# Side-chain changes in a nanobody directed at a RelE/ParE family toxin

The target is a bacterial toxin of the RelE/ParE family, part of a type II toxin-antitoxin system. The site spans a strand (target R4 to I7) and helical surfaces, where the nonpolar target residues F15, I16, Y19 and F41 lie alongside the acidic D9, E31, D35 and E38 and the basic R45. All structures and binding outcomes here come from computation, and none has been measured.

Target sequence: MSFRLEIRDRASDEFIESYLWYEQQRNGLGEEFHDEVEEHFAFLRERPEGFAKWRGPYKKINLKRFPYIIVFRVVKDAVVVFSVFHTRRDPKRWGRRR

Starting nanobody: DVQLVESGGGSVQAGGSLRLSCAASGKTSHIINMGWFRQAPGKEREGVAAGSRLSGRTYYADSVKGRFTVSLDNAENTVYLQMNSLKPEDTALYYCAADNIPRRPNTRPSDYNYWGQGTQVTVSS

The predicted pose of the binder on its target:
């Protein structure tokens, strides 16, 4: 039985912003980004429990071709996606303490 | 939150055309896919057509390919369904649906988060 997938507003906005940015860099690059994110979401719906905790209650999965992580939690029968986070741009790293 | 409101339903003779509209309001900036579903009396809701606001890709049920066209106006947060060559079998309550999940457009009802109230299409022979 697959899990229900939920996405928080922040994660949705991050994905859309990144998709559009990649399309501006090269026609079709945002499509490649979308494909990889979708592949990972499909995997998380089937097997979300195989990931170790990353920070507090959150788990992550790294994209292969793009410098992003998907930050999520498993809550009952749902995978809740909190962020699609760019790992190389951020002096404000996701989940950093201080 | 997202609200969807359909319009454009009505009665038409077989062979005729109708254009449905669905306007989205509220937190629309993160809607990725919009689409159309229909339900005839005594039948299960079935997918008709869907489109991506990002890529412009579309997906159609086999029963409507070549007759129906889905299109999106992202500036107006609106999806349209142009229905040509209508048949009595197309008679149904037509629903607009939307999702905010990064996935390709499809006709699976369980993949859509937001739903309109529906607009009736009746095709007489």
């Amino acid at each position: 039985m697959s899990f229900r997938l939920e996405i928080r507003d922040r994660a949705s906005d991050e994905f859309i912003e990144s998709y559009l940015w990649y399309e501006q860099q090269r026609n079709g690059l945002g499509e490649e980004f979308h494909d990889e994110v979708e592949e990972h979401f499909a995997f998380l719906r089937e097997r979300p429990e195989g990931f170790a905790k990353w920070r507090g209650p959150y788990k992550k999965i790294n994209l292969k071709r793009f410098p992003y992580i998907i930050v999520f939690r498993v809550v009952k029968d749902a995978v809740v996606v909190f962020s699609v986070f760019h790992t190389r741009r951020d002096p404000k790293r996701w989940g950093r303490r201080r | 939150d997202v609200q969807l409101v359909e319009s454009g339903g009505g009665s038409v003779q077989a062979g005729g055309s109708l254009r449905l509209s669905c306007a989205a309001s509220g937190k629309t900036s993160h809607i990725i896919n919009m689409g159309w579903f229909r339900q005839a009396p005594g039948k299960e809701r079935e997918g008709v057509a869907a489109g991506s606001r990002l890529s412009g890709r579309t997906y159609y049920a086999d029963s409507v390919k070549g007759r129906f066209t889905v299109s999106l106006d992202n500036a107006e947060n609106t999806v349209y369904l142009q229905m040509n060559s209508l048949k009595p079998e197309d008679t149904a309550l037509y629903y607009c649906a939307a999702d905010n999940i990064p996935r390709r457009p499809n006709t699976r009802p369980s993949d859509y988060n937001y739903w309109g109230q529906g607009t009736q299409v009746t095709v007489s022979s």

Numbering runs sequentially along each chain, without an antibody scheme. Target residues are marked as such, and all others belong to the binder. Each variant is built on the running best, initially the starting nanobody, and compared with it.

## S55G + I101V + P102Y

In CDR2, S55 grazes target Y19 and E31. In CDR3, I101 rests against target L5, E6, I7 and F41, and P102 against target I7, F15 and F41. Relative to the running best, these changes make the predicted interaction much weaker, and they are discarded. No reliable pose emerges. Tyrosine may be too large for the proline's place, although the changes cannot be separated here.

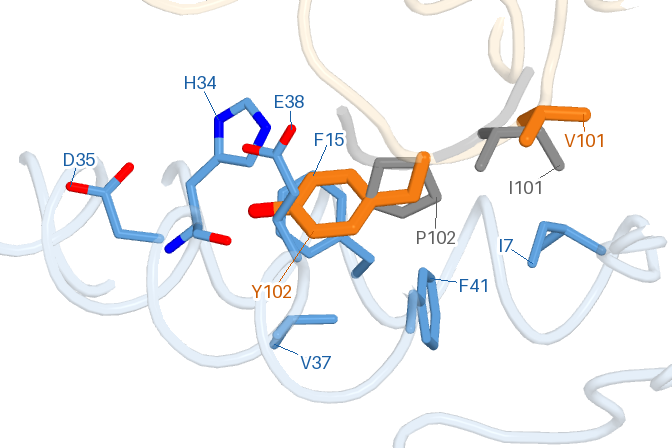
P102Y and I101V near target I7, F15, E38 and F41, with old side chains in gray, new ones in orange and target residues in blue. These views use one predicted model apiece and draw its polar contacts as dashes; the discussion ignores those that don't recur across predictions.

## L54Y + N100R

L54 in CDR2 lies against target F15, I16 and Y19, while N100 in CDR3 touches target I7. If both changes are made, the binder is expected to bind about equally well, so the running best stands. Y54 keeps only target I16, S55 settles against target Y19, and R100 exchanges its packing for a salt bridge with target D9. Gains and losses may cancel.

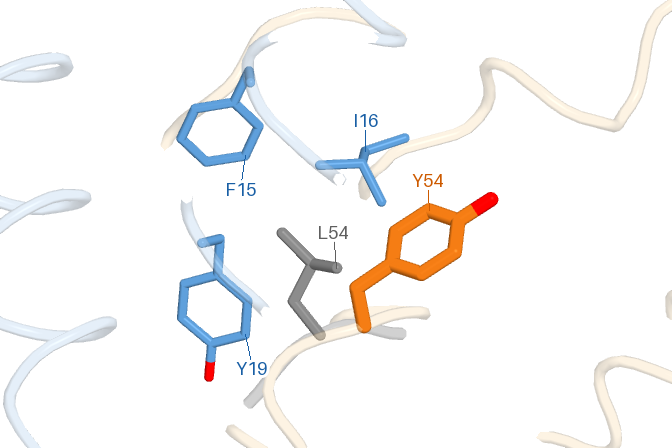
L54Y beside target F15, I16 and Y19.

## S55L + N100W

S55 sits at the margin of target Y19 and E31, and N100 meets target I7. Placed in the running best, this pair shifts predicted binding very unfavorably and is dropped. The variant has no credible pose. Both replacements add bulk, so crowding at either position is possible.

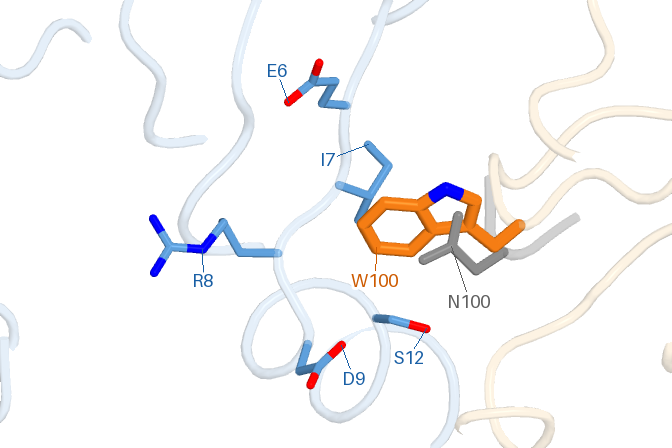
N100W near target E6, I7, R8, D9 and S12.

## I101V

This change shortens the side chain that covers target L5, E6, I7 and F41. Introduced alone, it is roughly neutral for predicted binding and is not kept. V101 retains target I7 and F41, apparently enough nonpolar contact, and R104 gains a hydrogen bond to the backbone of target E31. The first variant's loss therefore probably involves S55G or P102Y.

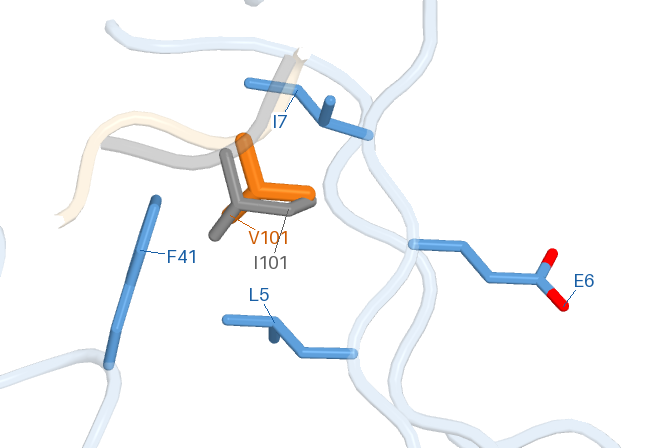
I101V with target L5, E6, I7 and F41.

## R57G + R104Y

R57 in CDR2 forms a salt bridge with target E31. R104 in CDR3 pairs with target E31, D35 and E38, also packing on the last and hydrogen-bonding to it through the backbone. When both changes are introduced, the modelled complex is weaker, and the arginines stay. G57 makes no lasting contact, and Y104 keeps only the backbone bond. Removing both positive charges plausibly leaves this acidic patch without a partner.

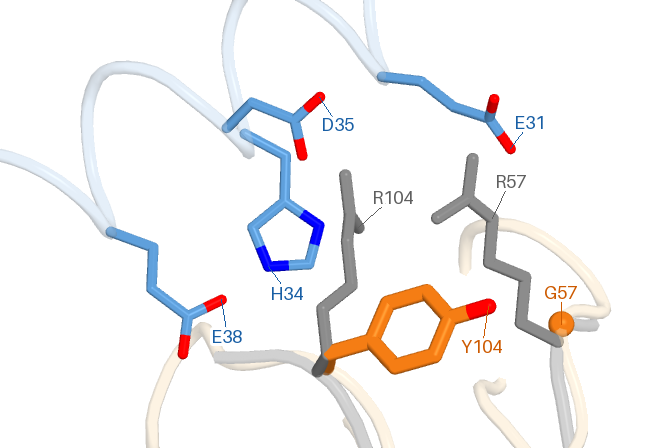
R104Y and R57G near target E31, H34, D35 and E38.

## D99G

D99 in CDR3 has no persistent contact with the target. With D99G, the binder is predicted to hold the target more firmly, and this variant becomes the running best.

G99 makes no contact either, but N100 and R104 gain hydrogen bonds to the backbones of target I7 and E31, respectively. Meanwhile, K27 loses its salt bridge to target D9, D1 approaches that like charge, H30 stops packing on target S12, and R104 loses its salt bridge to target E38. These mixed shifts do not explain the gain. Glycine may let the loop settle differently, or removing a carboxylate may help near an acidic surface.

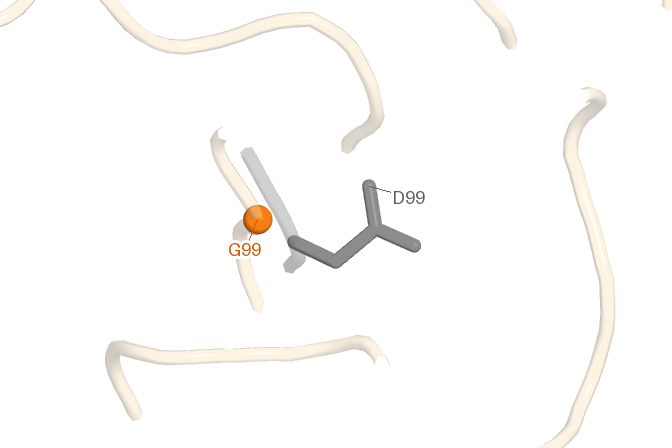
D99G, with no target residue close enough to be drawn.

## H30K + S55F

H30 in CDR1 now packs against and hydrogen-bonds to target D9 and D13, while S55 remains peripheral. Relative to the running best, the pair weakens the predicted interaction and is set aside. K30 forms a salt bridge with target D9 but leaves target D13. F55 reaches target Y19, E31 and H34, yet N100 and R104 lose hydrogen bonds. The added packing may not repay the lost polar contacts.

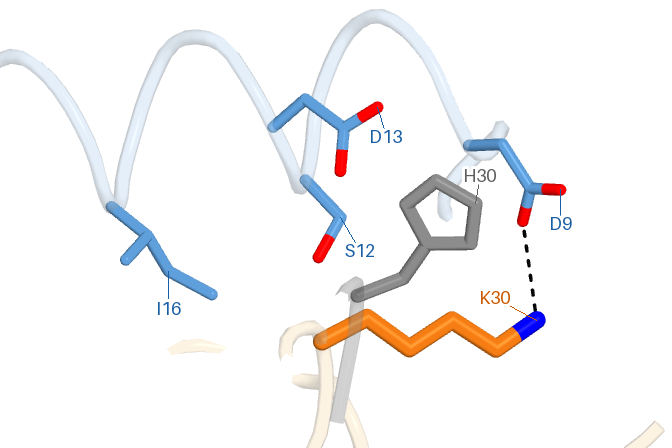
H30K beside target D9, S12, D13 and I16.

## S29N + L54F + P102L

S29 in CDR1 skims target D13 and I16. L54 covers target F15, I16 and Y19, and P102 meets target I7, F15 and F41. If these changes are made, the binder is expected to bind far worse, and none is retained. No dependable pose is found. Losing proline's backbone constraint could matter, but so could either accompanying change.

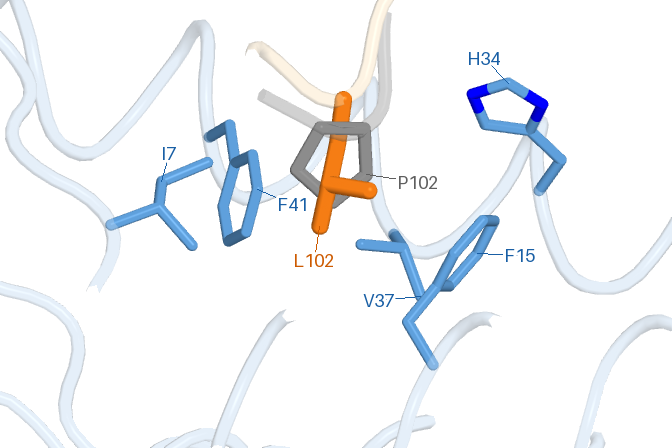
P102L among target I7, F15, H34, V37 and F41.

## L54I + S55K + R103P

L54 and S55 both face target Y19. R103 in CDR3 packs on target E38, makes a backbone hydrogen bond with target H34 and lies near the like charge of target R45. In the running best, this combination shifts predicted binding sharply for the worse and is discarded. With no trustworthy pose, the cause is uncertain, though consecutive prolines at 102 and 103 could distort the loop.

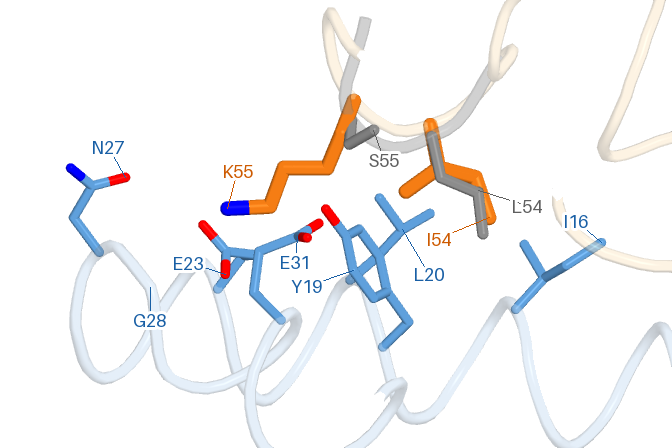
L54I and S55K near target I16, Y19, L20 and E31, with the variant laid onto the earlier design's pose.

## L54F

Here only the leucine against target F15, I16 and Y19 is replaced. The change is a large setback for predicted binding, so leucine stays. F54 contacts target I16, Y19 and L20 but not F15, and R104 loses hydrogen bonds to target E31 and E38. The ring may displace the binder enough to disturb CDR3. Since L54Y was tolerated alongside N100R before D99G, the penalty for a ring may depend on context.

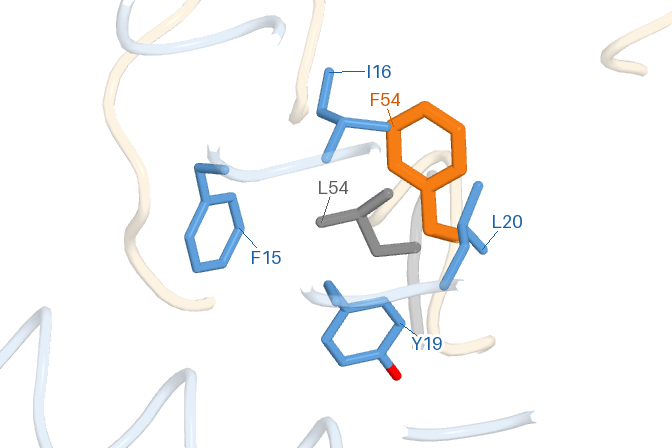
L54F against target F15, I16, Y19 and L20.

## S29D + R108D

S29 only brushes target D13 and I16, and R108 in CDR3 has no stable target contact. When both become aspartate, the modelled complex is tighter, and the variant becomes the running best. D29 stays marginal, while D108 just reaches target R45. N100 gains packing on target I7, and I101 on target L5 and F41, although R103 loses its backbone bond to target H34. Charge reversal near target R45 is a plausible reason, but neither change is tested alone.

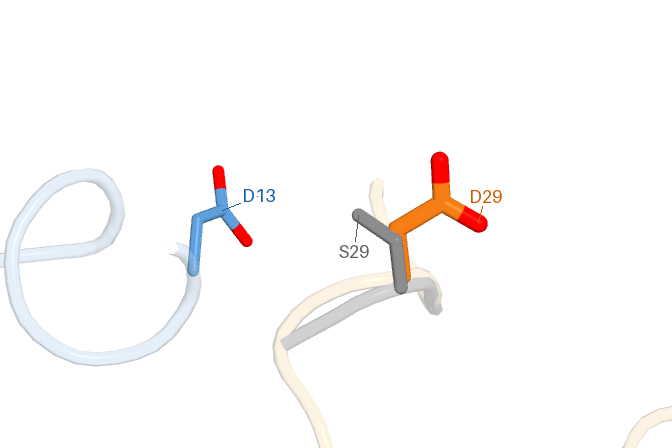
S29D beside target D13.

## S55I + I101Y + R103W

S55 is still peripheral, and I101 contacts target L5, I7 and F41. R103 packs on target E38 and F41 and forms a salt bridge with the former. With these changes, the binder is predicted to hold the target far less firmly, and they are dropped. I55 meets target Y19 and H34, Y101 adds target E38, and W103 lies against target F15, H34, V37 and F41. The salt bridge disappears, I32 leaves target F15 and N100 leaves target I7, suggesting that the large rings force a poorer arrangement.

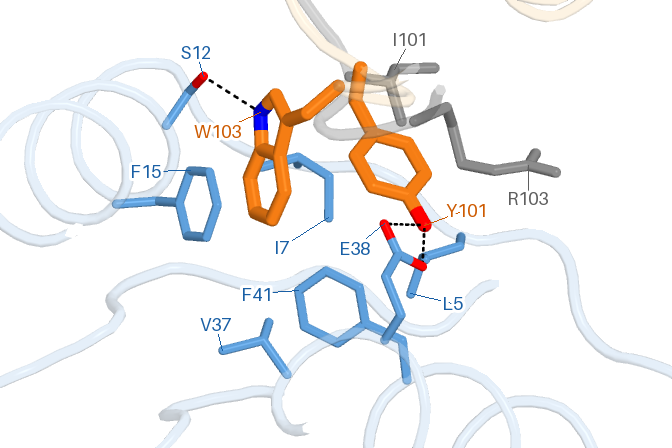
R103W and I101Y near target L5, I7, F15, E38 and F41, with the old binder laid onto the new pose.

## I32W + N100K + R104Y

I32 in CDR1 lies on target F15 and I16. N100 hydrogen-bonds with target I7, D9 and S12, while R104 forms salt bridges with target E31 and D35 and contacts target H34. Relative to the running best, these changes strengthen the predicted interaction, and all are carried forward.

W32 spreads over target F15, I16, Y19 and H34, as L54 withdraws from target F15 and Y19. K100 packs on target I7 and pairs with target D9. Y104 lies along target H34, D35 and E38, hydrogen-bonding to the latter two. R57 gains a salt bridge to target D35, which may explain why tyrosine is accommodated here but fared worse alongside R57G. Broader aromatic packing is a likely benefit, though no change can take sole credit.

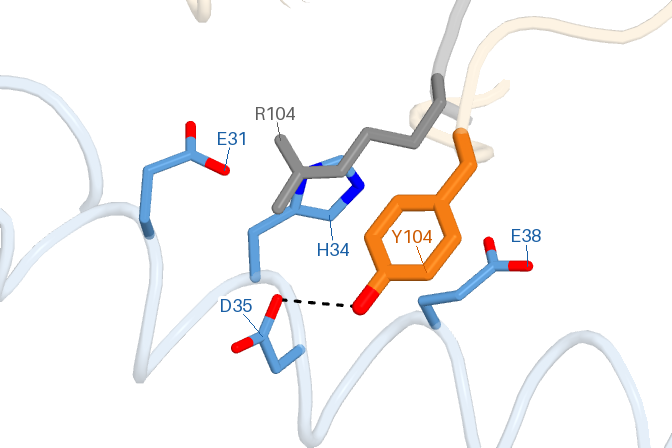
R104Y along target E31, H34, D35 and E38.

## K100N

This reversion removes the lysine that touches target I7 and pairs with target D9. If it is made, the binder is expected to bind about as well, and K100 remains. N100 keeps the packing without the salt bridge. That bridge thus seems dispensable, pointing to I32W, R104Y or both for the preceding gain.

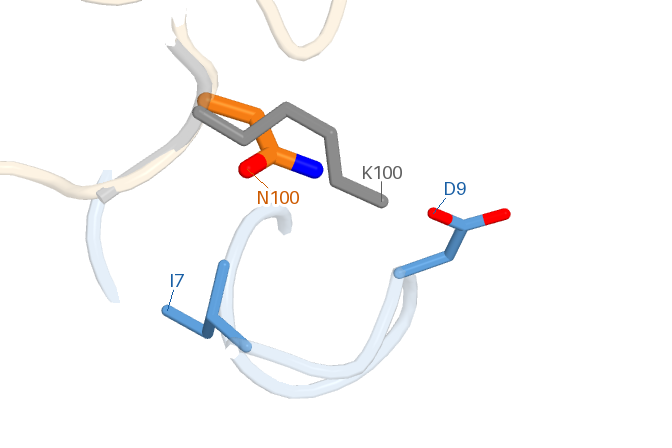
K100N beside target I7 and D9.

## D29G + K100P + P102G

D29 grazes target I16, and K100 contacts target I7 and D9. P102 packs on target I7, F15 and F41, with a backbone hydrogen bond to target H34. Placed in the running best, these changes shift predicted binding strongly downward and are not adopted. No convincing pose results. Moving the rigid proline and introducing flexible glycine could reshape CDR3.

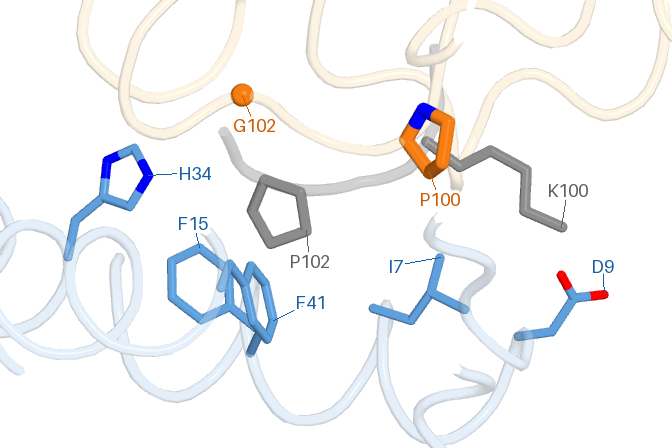
P102G and K100P near target I7, D9, F15, H34 and F41, with the variant laid onto the earlier design's pose.

## S55N + R103W + D111S

S55 lightly touches target Y19 and E31. R103 packs on target L5, E38 and F41 and pairs with target E38, while D111 in CDR3 pairs with target R45. Together, the changes are a major setback for predicted binding and are discarded. N55 stays marginal, and W103 extends to target A42 and R45. The salt bridges at 103 and 111 vanish, as does that between R57 and target D35. Extra packing apparently cannot replace these charge pairs.

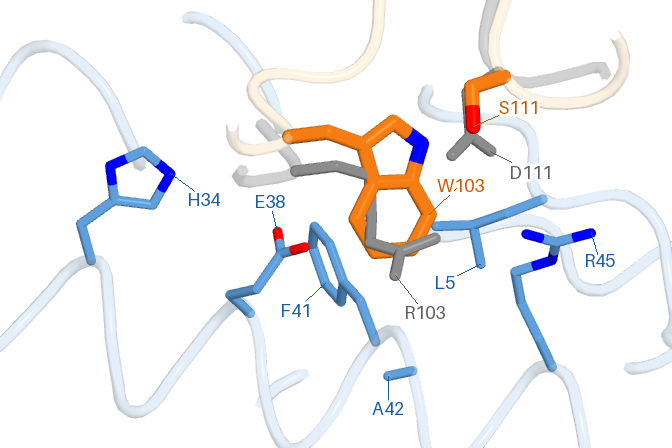
R103W and D111S near target L5, E38, F41, A42 and R45.

## What the target wants from a binder

The best design carries S29D + I32W + D99G + N100K + R104Y + R108D. It has a confidently modelled interface and is predicted to bind far better than the start.

Final nanobody: DVQLVESGGGSVQAGGSLRLSCAASGKTDHIWNMGWFRQAPGKEREGVAAGSRLSGRTYYADSVKGRFTVSLDNAENTVYLQMNSLKPEDTALYYCAAGKIPRYPNTDPSDYNYWGQGTQVTVSS

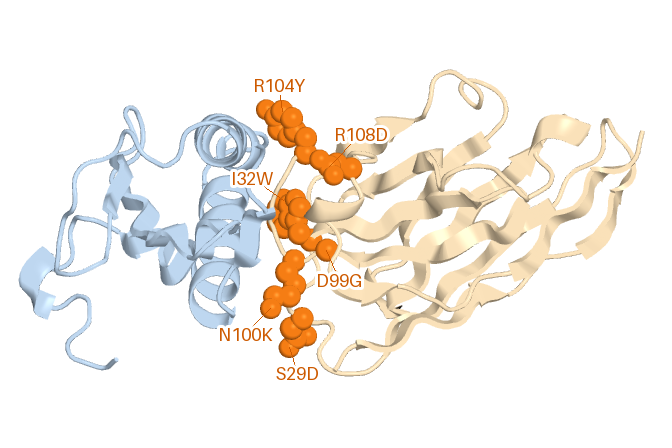
The whole final complex, with the target pale blue, the binder pale orange and side chains that differ from the start as orange spheres.

The predictions favor a compact nonpolar CDR3 segment against target L5, I7, F15 and F41, with isoleucine or valine at 101 and proline at 102. Beside it, they favor tryptophan at 32 over target F15, I16, Y19 and H34, leucine at 54, and tyrosine at 104 along target H34, D35 and E38. Glycine is preferred to aspartate at 99, despite making no contact, while 100 accepts lysine or asparagine.

Around this core, the favored side chains complement the target's polar groups. H30 hydrogen-bonds to target D9 and D13, R57 pairs with target E31 and D35, and R103 with target E38. D108, S110 and D111 gather around target R45.

The predictions argue against phenylalanine at 54 and against removing the positive charges at 57 and 104 together. Every variant replacing S55, P102 or R103 also fares worse, although always with other changes present, so these residues are best kept without assuming that each is essential.